Mutating a nanobody against TsaM1

An arginine just past the end of a beta strand is the most distinctive residue at this site, a positive charge beside a surface rich in isoleucine, valine and tyrosine. It belongs to TsaM1, the iron-sulfur subunit of the toluene-4-sulfonate monooxygenase system from Xenorhabdus, and the binder is a 124-residue nanobody. Every structure here is computed, and every effect on binding is a model's judgment of the interface, not a measurement.

Target sequence: MGVKQINYSGALLINFPAENERVVVYVENNKIIALNDKCPHRGGPIHLCKKHADGTLECLWHGNIIKKPAMSKNISAIYYRSTGKVILVSVTKMDREWPVKTIS

Starting nanobody: QVQLQESGGGLVQAGGSLRLSCAASGRTSSIAIMGWFRQAPGKEREFVATVNLRVGYPVYADFVKGRFTLSRDNAKNMVYLQMNSLKPEDTAVYYCGATSDHVFDVENVDLDYWGQGTQVTVSS

Here is the predicted structure of the unmutated complex.
Amino acid sequence: MGVKQINYSGALLINFPAENERVVVYVENNKIIALNDKCPHRGGPIHLCKKHADGTLECLWHGNIIKKPAMSKNISAIYYRSTGKVILVSVTKMDREWPVKTIS
Amino acid sequence: QVQLQESGGGLVQAGGSLRLSCAASGRTSSIAIMGWFRQAPGKEREFVATVNLRVGYPVYADFVKGRFTLSRDNAKNMVYLQMNSLKPEDTAVYYCGATSDHVFDVENVDLDYWGQGTQVTVSS
Repeated sequence: MGVKQINYSGALLINFPAENERVVVYVENNKIIALNDKCPHRGGPIHLCKKHADGTLECLWHGNIIKKPAMSKNISAIYYRSTGKVILVSVTKMDREWPVKTIS
Repeated sequence: QVQLQESGGGLVQAGGSLRLSCAASGRTSSIAIMGWFRQAPGKEREFVATVNLRVGYPVYADFVKGRFTLSRDNAKNMVYLQMNSLKPEDTAVYYCGATSDHVFDVENVDLDYWGQGTQVTVSS
């Protein structure tokens, strides 16, 4: 289990190398969202998808349309909107690395 | 469907202690986060403490300053809030809340399930 505190300045990309998972955490319409960043087809990066007006996502790799991207189960996030503070809590085993990068 | 029931509230003098309990029943296997929130008269409901039930790491509001301790018993689907060094400004209705989401905005909380609340009154 691990805890990181980050000042939110853009979407966060979180890698879990041991689990071969990637999560994107971002704020949209005053809501914090944590999604599995791997396209269900072939694992392409959902954070790079083209967003259509109806809210669907188009995968860059094969053009698949993703209507409801999967919510992440690898991270818990507590968000303080007024200050921009985010507390990330990894639900993976304590001794595993999970690097975080701001991507926008 | 999940039901939450708080207990342990009451009247206590400043400097005193109370222990709140929240029992979850129903389809509890989907709950990811449980926690405590409070609402004083004329104020908005505010975050007190939460825990992700899989990880067990509690997160506290800044005003807690080590006075409250959140604990859990996953086998019984219970969370507890031990409240020590109580002050008159801790007077509020305390709510247990739960959600199947792993993410939580402490300032715009819309959890899936709420209890009825338990009154805590701290006299000077």

Numbering runs straight along each chain, with no antibody scheme. In the starting model, the binder's CDR3 lies alongside a target strand, making backbone hydrogen bonds with A77 and Y79 and reaching the arginine, R81. CDR2 covers a neighboring patch of the target that includes M1, V3, I78 and V89. All mutations are in the binder, and each variant is made from and compared with the best design so far, which I call the reference.

Y57S, in CDR2, is predicted to destabilize the complex. The tyrosine rests against the target's V3 and V89, and with serine the model cannot place the binder with confidence. A small polar side chain probably leaves those valines uncovered, so the starting design remains the reference.

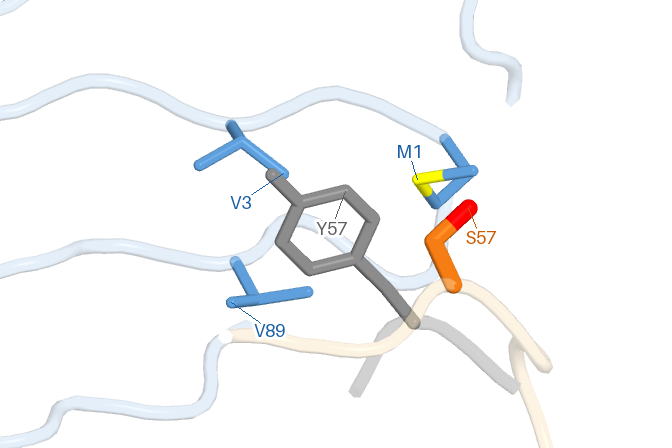
Y57S near target M1, V3 and V89, with the old side chain in gray, the new one in orange and target residues in blue. Only one of the repeated predictions is pictured each time, with dashes for its possible hydrogen bonds; the text follows the consensus of the predictions, so the two can differ.

N52D, also in CDR2, is predicted to stabilize the complex. The asparagine only grazes the target's S76 and V91, whereas the aspartate sits against S76 and hydrogen bonds to it. A carboxylate is a strong acceptor for a serine hydroxyl, which may account for some of the gain. D52 goes into the reference.

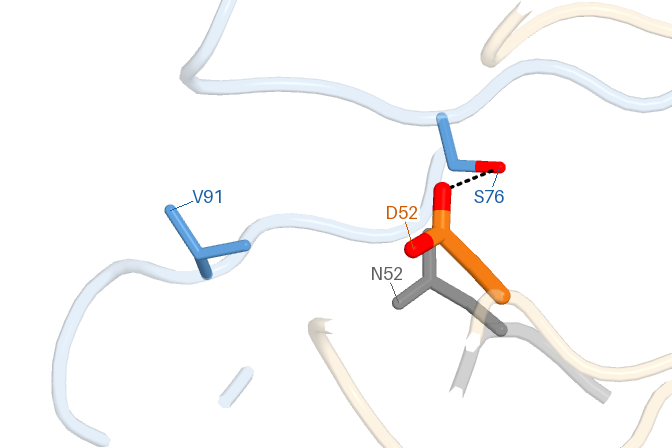
N52D with target S76 and V91.

Combining T50S in CDR2 with V106K in CDR3 is predicted to destabilize the complex severely. T50 has only a glancing contact with the target's I78, while V106 makes backbone hydrogen bonding with target Y79 and leans on Y80. The variant has no reliable pose. Putting a charge into that strand pairing looks costly, but the two mutations cannot be separated here, and both are dropped.

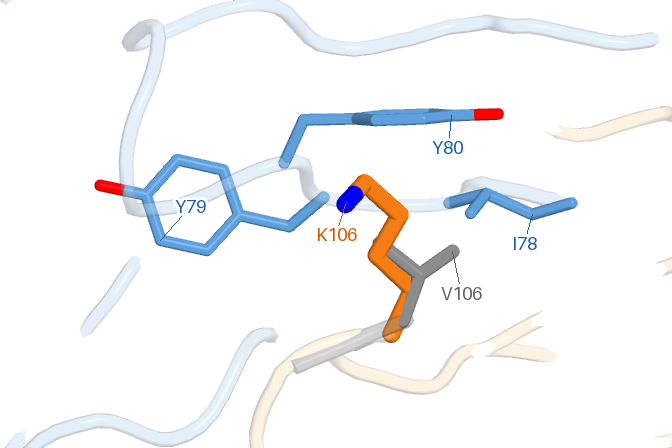
V106K with target I78, Y79 and Y80.

For V106L alone, the prediction is a less stable complex, again without a dependable binding mode. Leucine is hydrophobic too, so greasiness is apparently not enough. Valine is shorter and branches at the beta carbon, which favors strand geometry and may fit better beside the target's Y80. V106 stays.

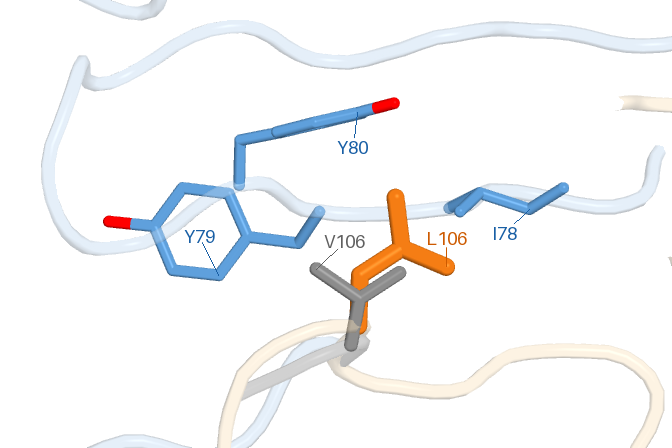
V106L with target I78, Y79 and Y80.

E107W, in CDR3, is predicted to destabilize the complex strongly. The glutamate lies against the target's Y80, R81 and S82, hydrogen bonding to the backbone of R81 and S82 and to the serine side chain. Tryptophan is much bulkier and has no comparable acceptors, a likely reason that the model no longer settles on a pose. The glutamate is kept.

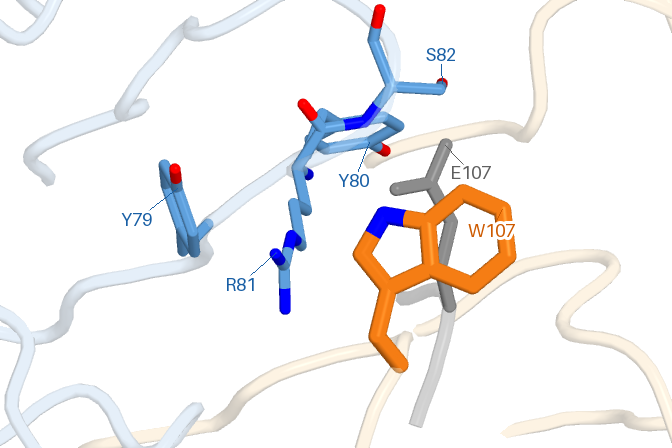
E107W with target Y79, Y80, R81 and S82.

With D52S, the modelled complex is destabilized. The aspartate's hydrogen bond to the target's S76 disappears, and the serine hardly reaches that residue. Being polar does not seem sufficient when the side chain is this short and uncharged, so the reference retains D52.

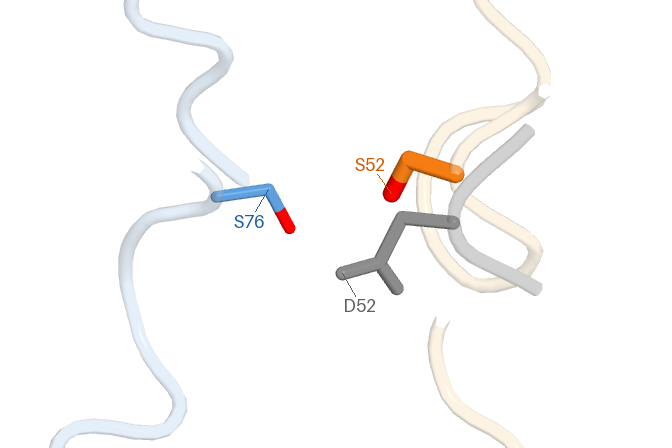
D52S with target S76.

V55Y in CDR2 together with V103L in CDR3 gives a large predicted destabilization. V55 nestles against the target's M1, V89 and V91, and V103 against its I32, I33, A34 and A77. Both replacements are larger, and the resulting pose is too uncertain to read. Crowding at either spot is plausible, though this variant cannot say which. Neither mutation is kept.

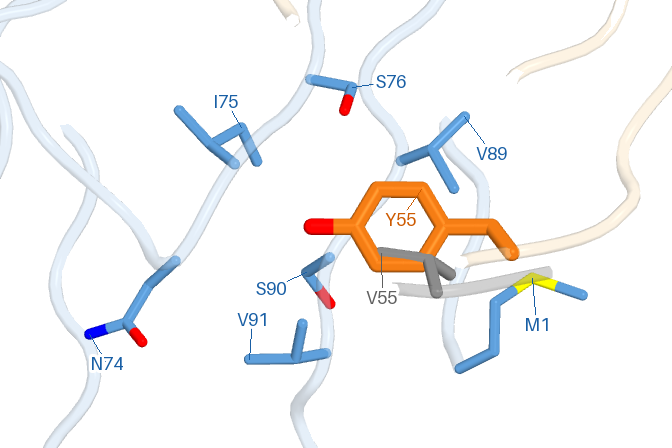
V55Y with target M1, S76, V89, V91 and their neighbors.

F104I, in the middle of the CDR3 strand, is predicted to stabilize the complex. Both residues make backbone hydrogen bonds with the target's A77 and Y79 and touch its I78, so the contacts do not explain the gain. One possibility is that beta-branched isoleucine holds the strand conformation better. I104 joins the reference.

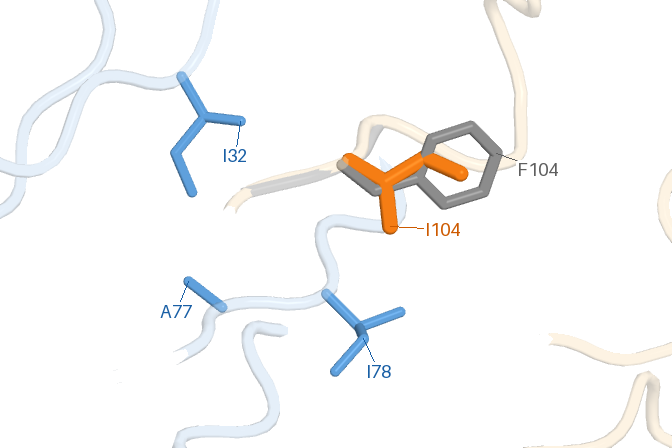
F104I with target I32, A77 and I78.

The pairing of P58T in CDR2 with D101T in CDR3 is expected to stabilize the complex. Position 58 has no consistent target contact either way, while T101 settles against the target's M71, which the aspartate only brushed. Elsewhere, binder R54 gains a hydrogen bond to target S76, binder Y57 extends onto target I78 and I87, and binder D52 loses its packing against S76 but keeps its hydrogen bond.

Threonine may be a better neighbor for methionine than a carboxylate is, and removing the proline may let CDR2 adjust. Neither mutation is tested alone, so the credit is shared and both enter the reference.

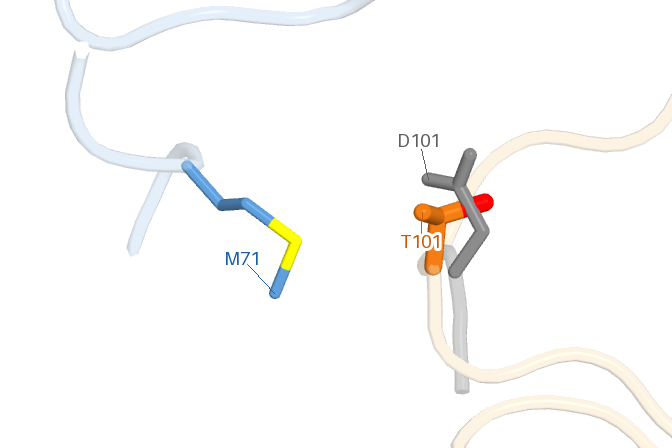
D101T with target M71.

S100K with H102F, both in CDR3, leaves predicted stability about the same. The serine's faint contact with the target's M71 is gone with lysine. F102 does what the histidine does, resting on target S76 and pairing its backbone with A77. Little changes at the interface, and the reference stands.

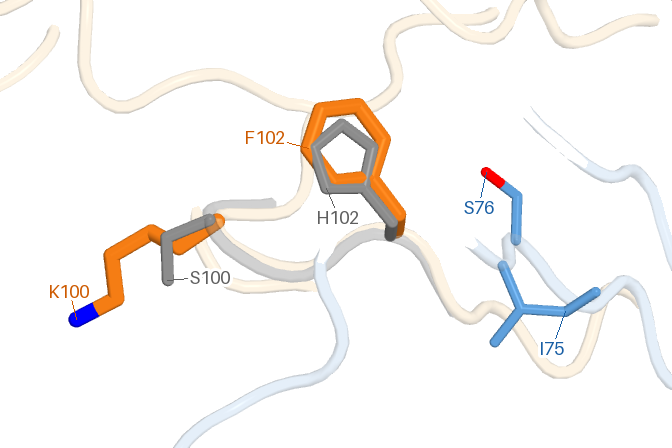
H102F and S100K, with target I75 and S76.

Reverting position 52 with D52N is predicted to destabilize the complex sharply. The asparagine still hydrogen bonds to the target's S76, and binder H102 even gains a backbone hydrogen bond to that serine. However, binder R54 loses its bonds to target S76 and the backbone of I75. I infer that the aspartate's charge helps position the nearby arginine, a job the neutral amide does poorly. D52 stays.

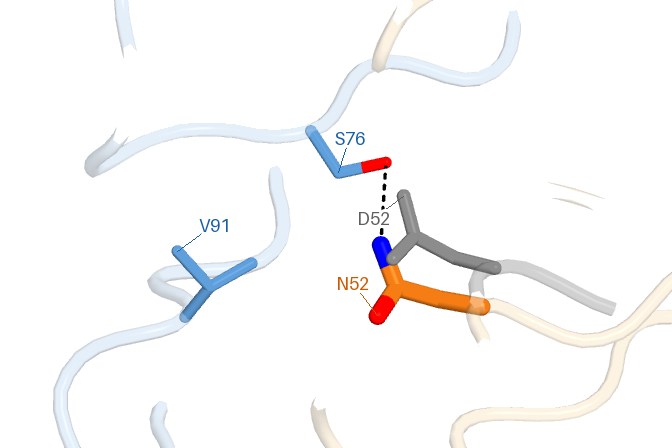
D52N with target S76 and V91.

H102L plus V103S destabilizes the complex in the prediction. L102 keeps the backbone pairing with the target's A77 and spreads over K73, I75 and S76. S103 hydrogen bonds to the backbone of target I32 and still touches I32 and I33, but gives up the valine's contacts with A34 and A77. Binder R54 also loses its bond to the target's I75 backbone. The new contacts apparently fail to repay those losses, though the blame cannot be assigned to one mutation. Both are discarded.

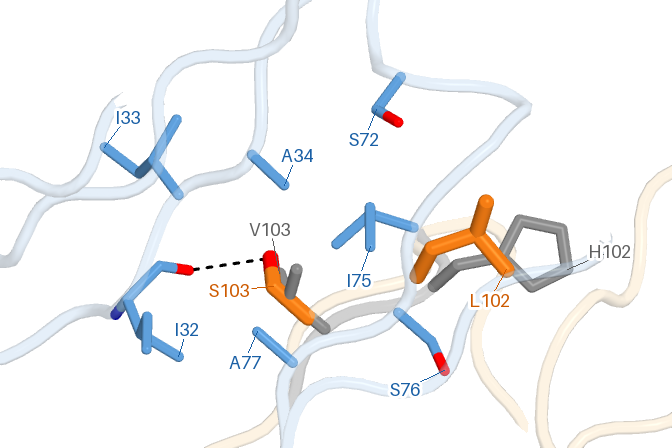
V103S and H102L, with target residues including I32, I33, A34, S76 and A77.

On its own, H102F is predicted to make no real difference to stability. Either ring lies against the target's S76 while the backbone bonds to A77, suggesting that the histidine's polar nitrogens contribute little. Since the earlier pair was also neutral, S100K appears to matter little as well. The reference keeps H102.

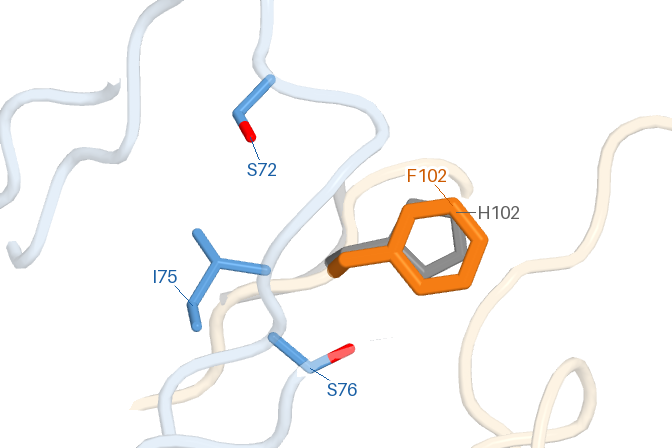
H102F with target S72, I75 and S76.

D52L with R54H is predicted to leave the complex about as stable as the reference. Leucine trades the hydrogen bond to the target's S76 for packing against S76, I78 and V89. Histidine makes no lasting contact, whereas the arginine bonds to target S76 and the backbone of K73 and I75, and touches V91. Hydrophobic contact seems able to replace this polar network, so aspartate is not the only workable residue at 52, at least when R54 changes too. The pair is not carried forward.

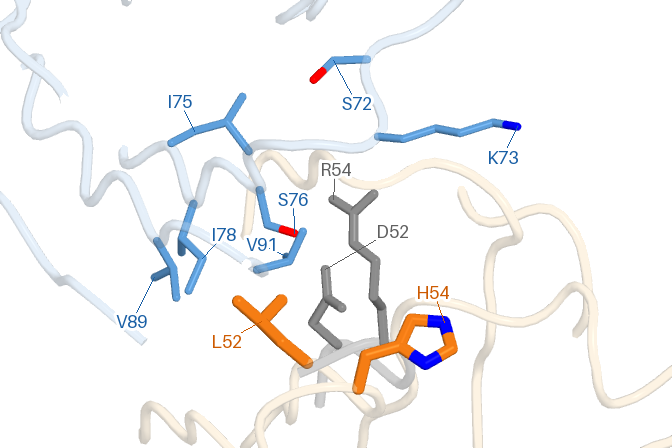
R54H and D52L, with target residues including K73, I75, S76, I78 and V89.

A strong destabilization of the complex is predicted for D105Y in CDR3. The aspartate lies against the target's Y79 and R81 and forms a salt bridge with R81. Tyrosine touches both and also reaches target N30 and K31, but the salt bridge is lost. Binder E107 stops packing against target S82 and binder N108 leaves R81, while binder V59 picks up target Y80. The large ring may be pushing this end of CDR3 out of place, and D105 is retained.

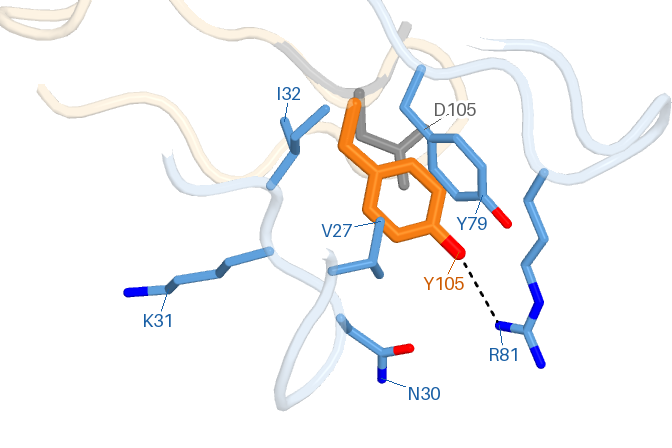
D105Y with target N30, K31, Y79, R81 and nearby residues.

I31L, in CDR1, has no appreciable effect on predicted stability. Neither side chain makes a persistent contact with the target. Binder V103 loses its contact with target A77, at no evident cost, and the reference is unchanged.

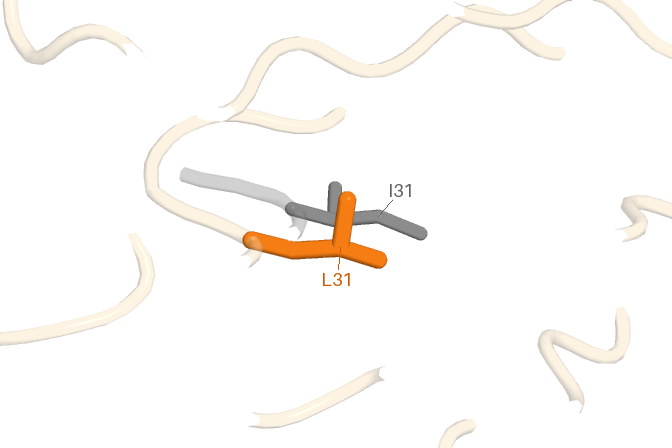
I31L, with no target residue close enough to draw.

Y57A and E107V together are predicted to destabilize the complex greatly. In the reference, Y57 spans the target's M1, V3, I78, I87 and V89, but alanine reaches only M1. V107 touches only target S82 and makes none of the glutamate's hydrogen bonds. Binder V59 gains target I87, while binder R54, V103 and N108 lose contacts with target I75, A34 and R81, respectively. Both positions also fared badly when changed singly to other residues, so both mutations probably contribute. Neither is adopted.

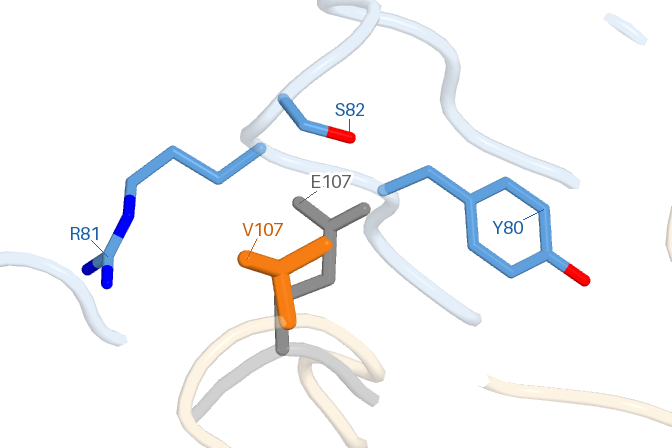
E107V with target Y80, R81 and S82.

With N108D, in CDR3, the predicted stability of the complex hardly moves. The aspartate keeps the asparagine's contact with the target's R81 and adds salt bridges to K31 and R81. That looks attractive, but charge pairs at the rim of an interface compete with water and often yield little, which may be the case here. N108 stays.

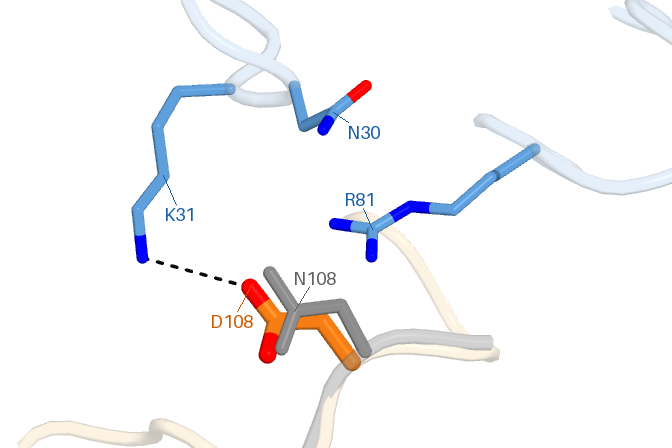
N108D with target N30, K31 and R81.

D105V is predicted neither to stabilize nor to destabilize the complex noticeably. Valine gives up the salt bridge with the target's R81 and lies against K31, I32 and Y79, while binder V103 and N108 lose target A34 and R81, respectively. The salt bridge therefore looks replaceable, and the cost of D105Y more likely comes from bulk than from lost charge alone. The reference keeps D105.

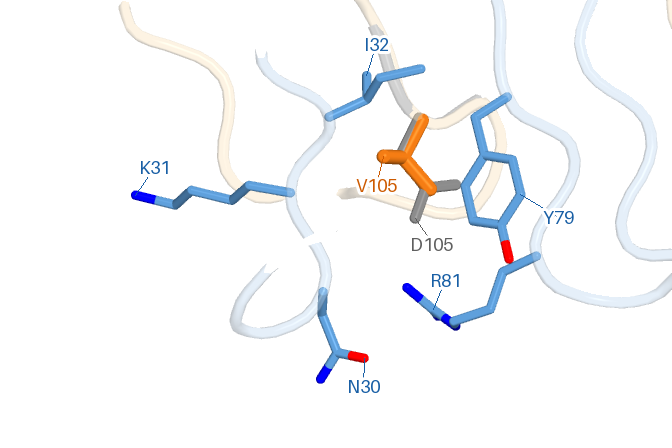
D105V with target N30, K31, I32, Y79 and R81.

The best design overall carries N52D, P58T, D101T and F104I. It is predicted to form a far more stable complex than the starting nanobody, although confidence in the modelled interface is only moderate.

Final nanobody: QVQLQESGGGLVQAGGSLRLSCAASGRTSSIAIMGWFRQAPGKEREFVATVDLRVGYTVYADFVKGRFTLSRDNAKNMVYLQMNSLKPEDTAVYYCGATSTHVIDVENVDLDYWGQGTQVTVSS

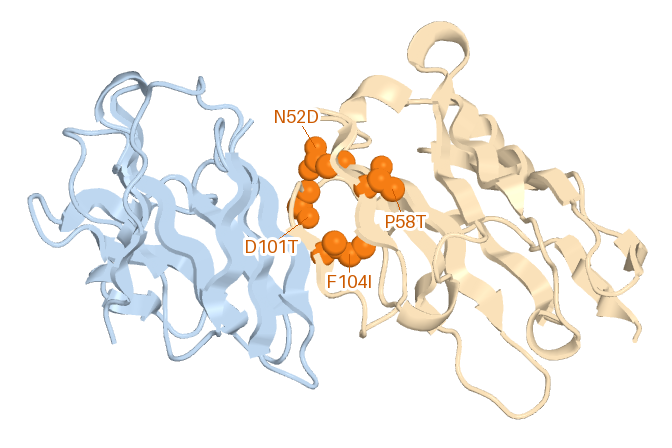
The final complex, with the target in pale blue, the binder in pale orange and the side chains that differ from the start as orange spheres.

For this target, the predictions favor a CDR3 whose backbone pairs with the target's A77 and Y79 through binder positions 102, 104 and 106. Compact, beta-branched side chains suit the heart of this strand: isoleucine over phenylalanine at 104, valine over leucine at 106 and, on evidence from paired mutations only, valine at 103. Position 102 accepts histidine or phenylalanine, and 105 accepts aspartate or valine. At 107 they favor glutamate, which hydrogen bonds to the target's R81 and S82.

In CDR2, the predictions favor a large aromatic residue at 57 over the target's hydrophobic patch, and aspartate at 52 with arginine at 54 around the target's S76, with leucine and histidine as a roughly equal alternative pair. Threonines at 58 and 101 are favored together. They argue against shrinking Y57, putting serine or asparagine at 52 alongside R54, or placing bulky rings at 105 or 107 and perhaps 55. An extra salt bridge at the rim, as at 108, brings no predicted gain.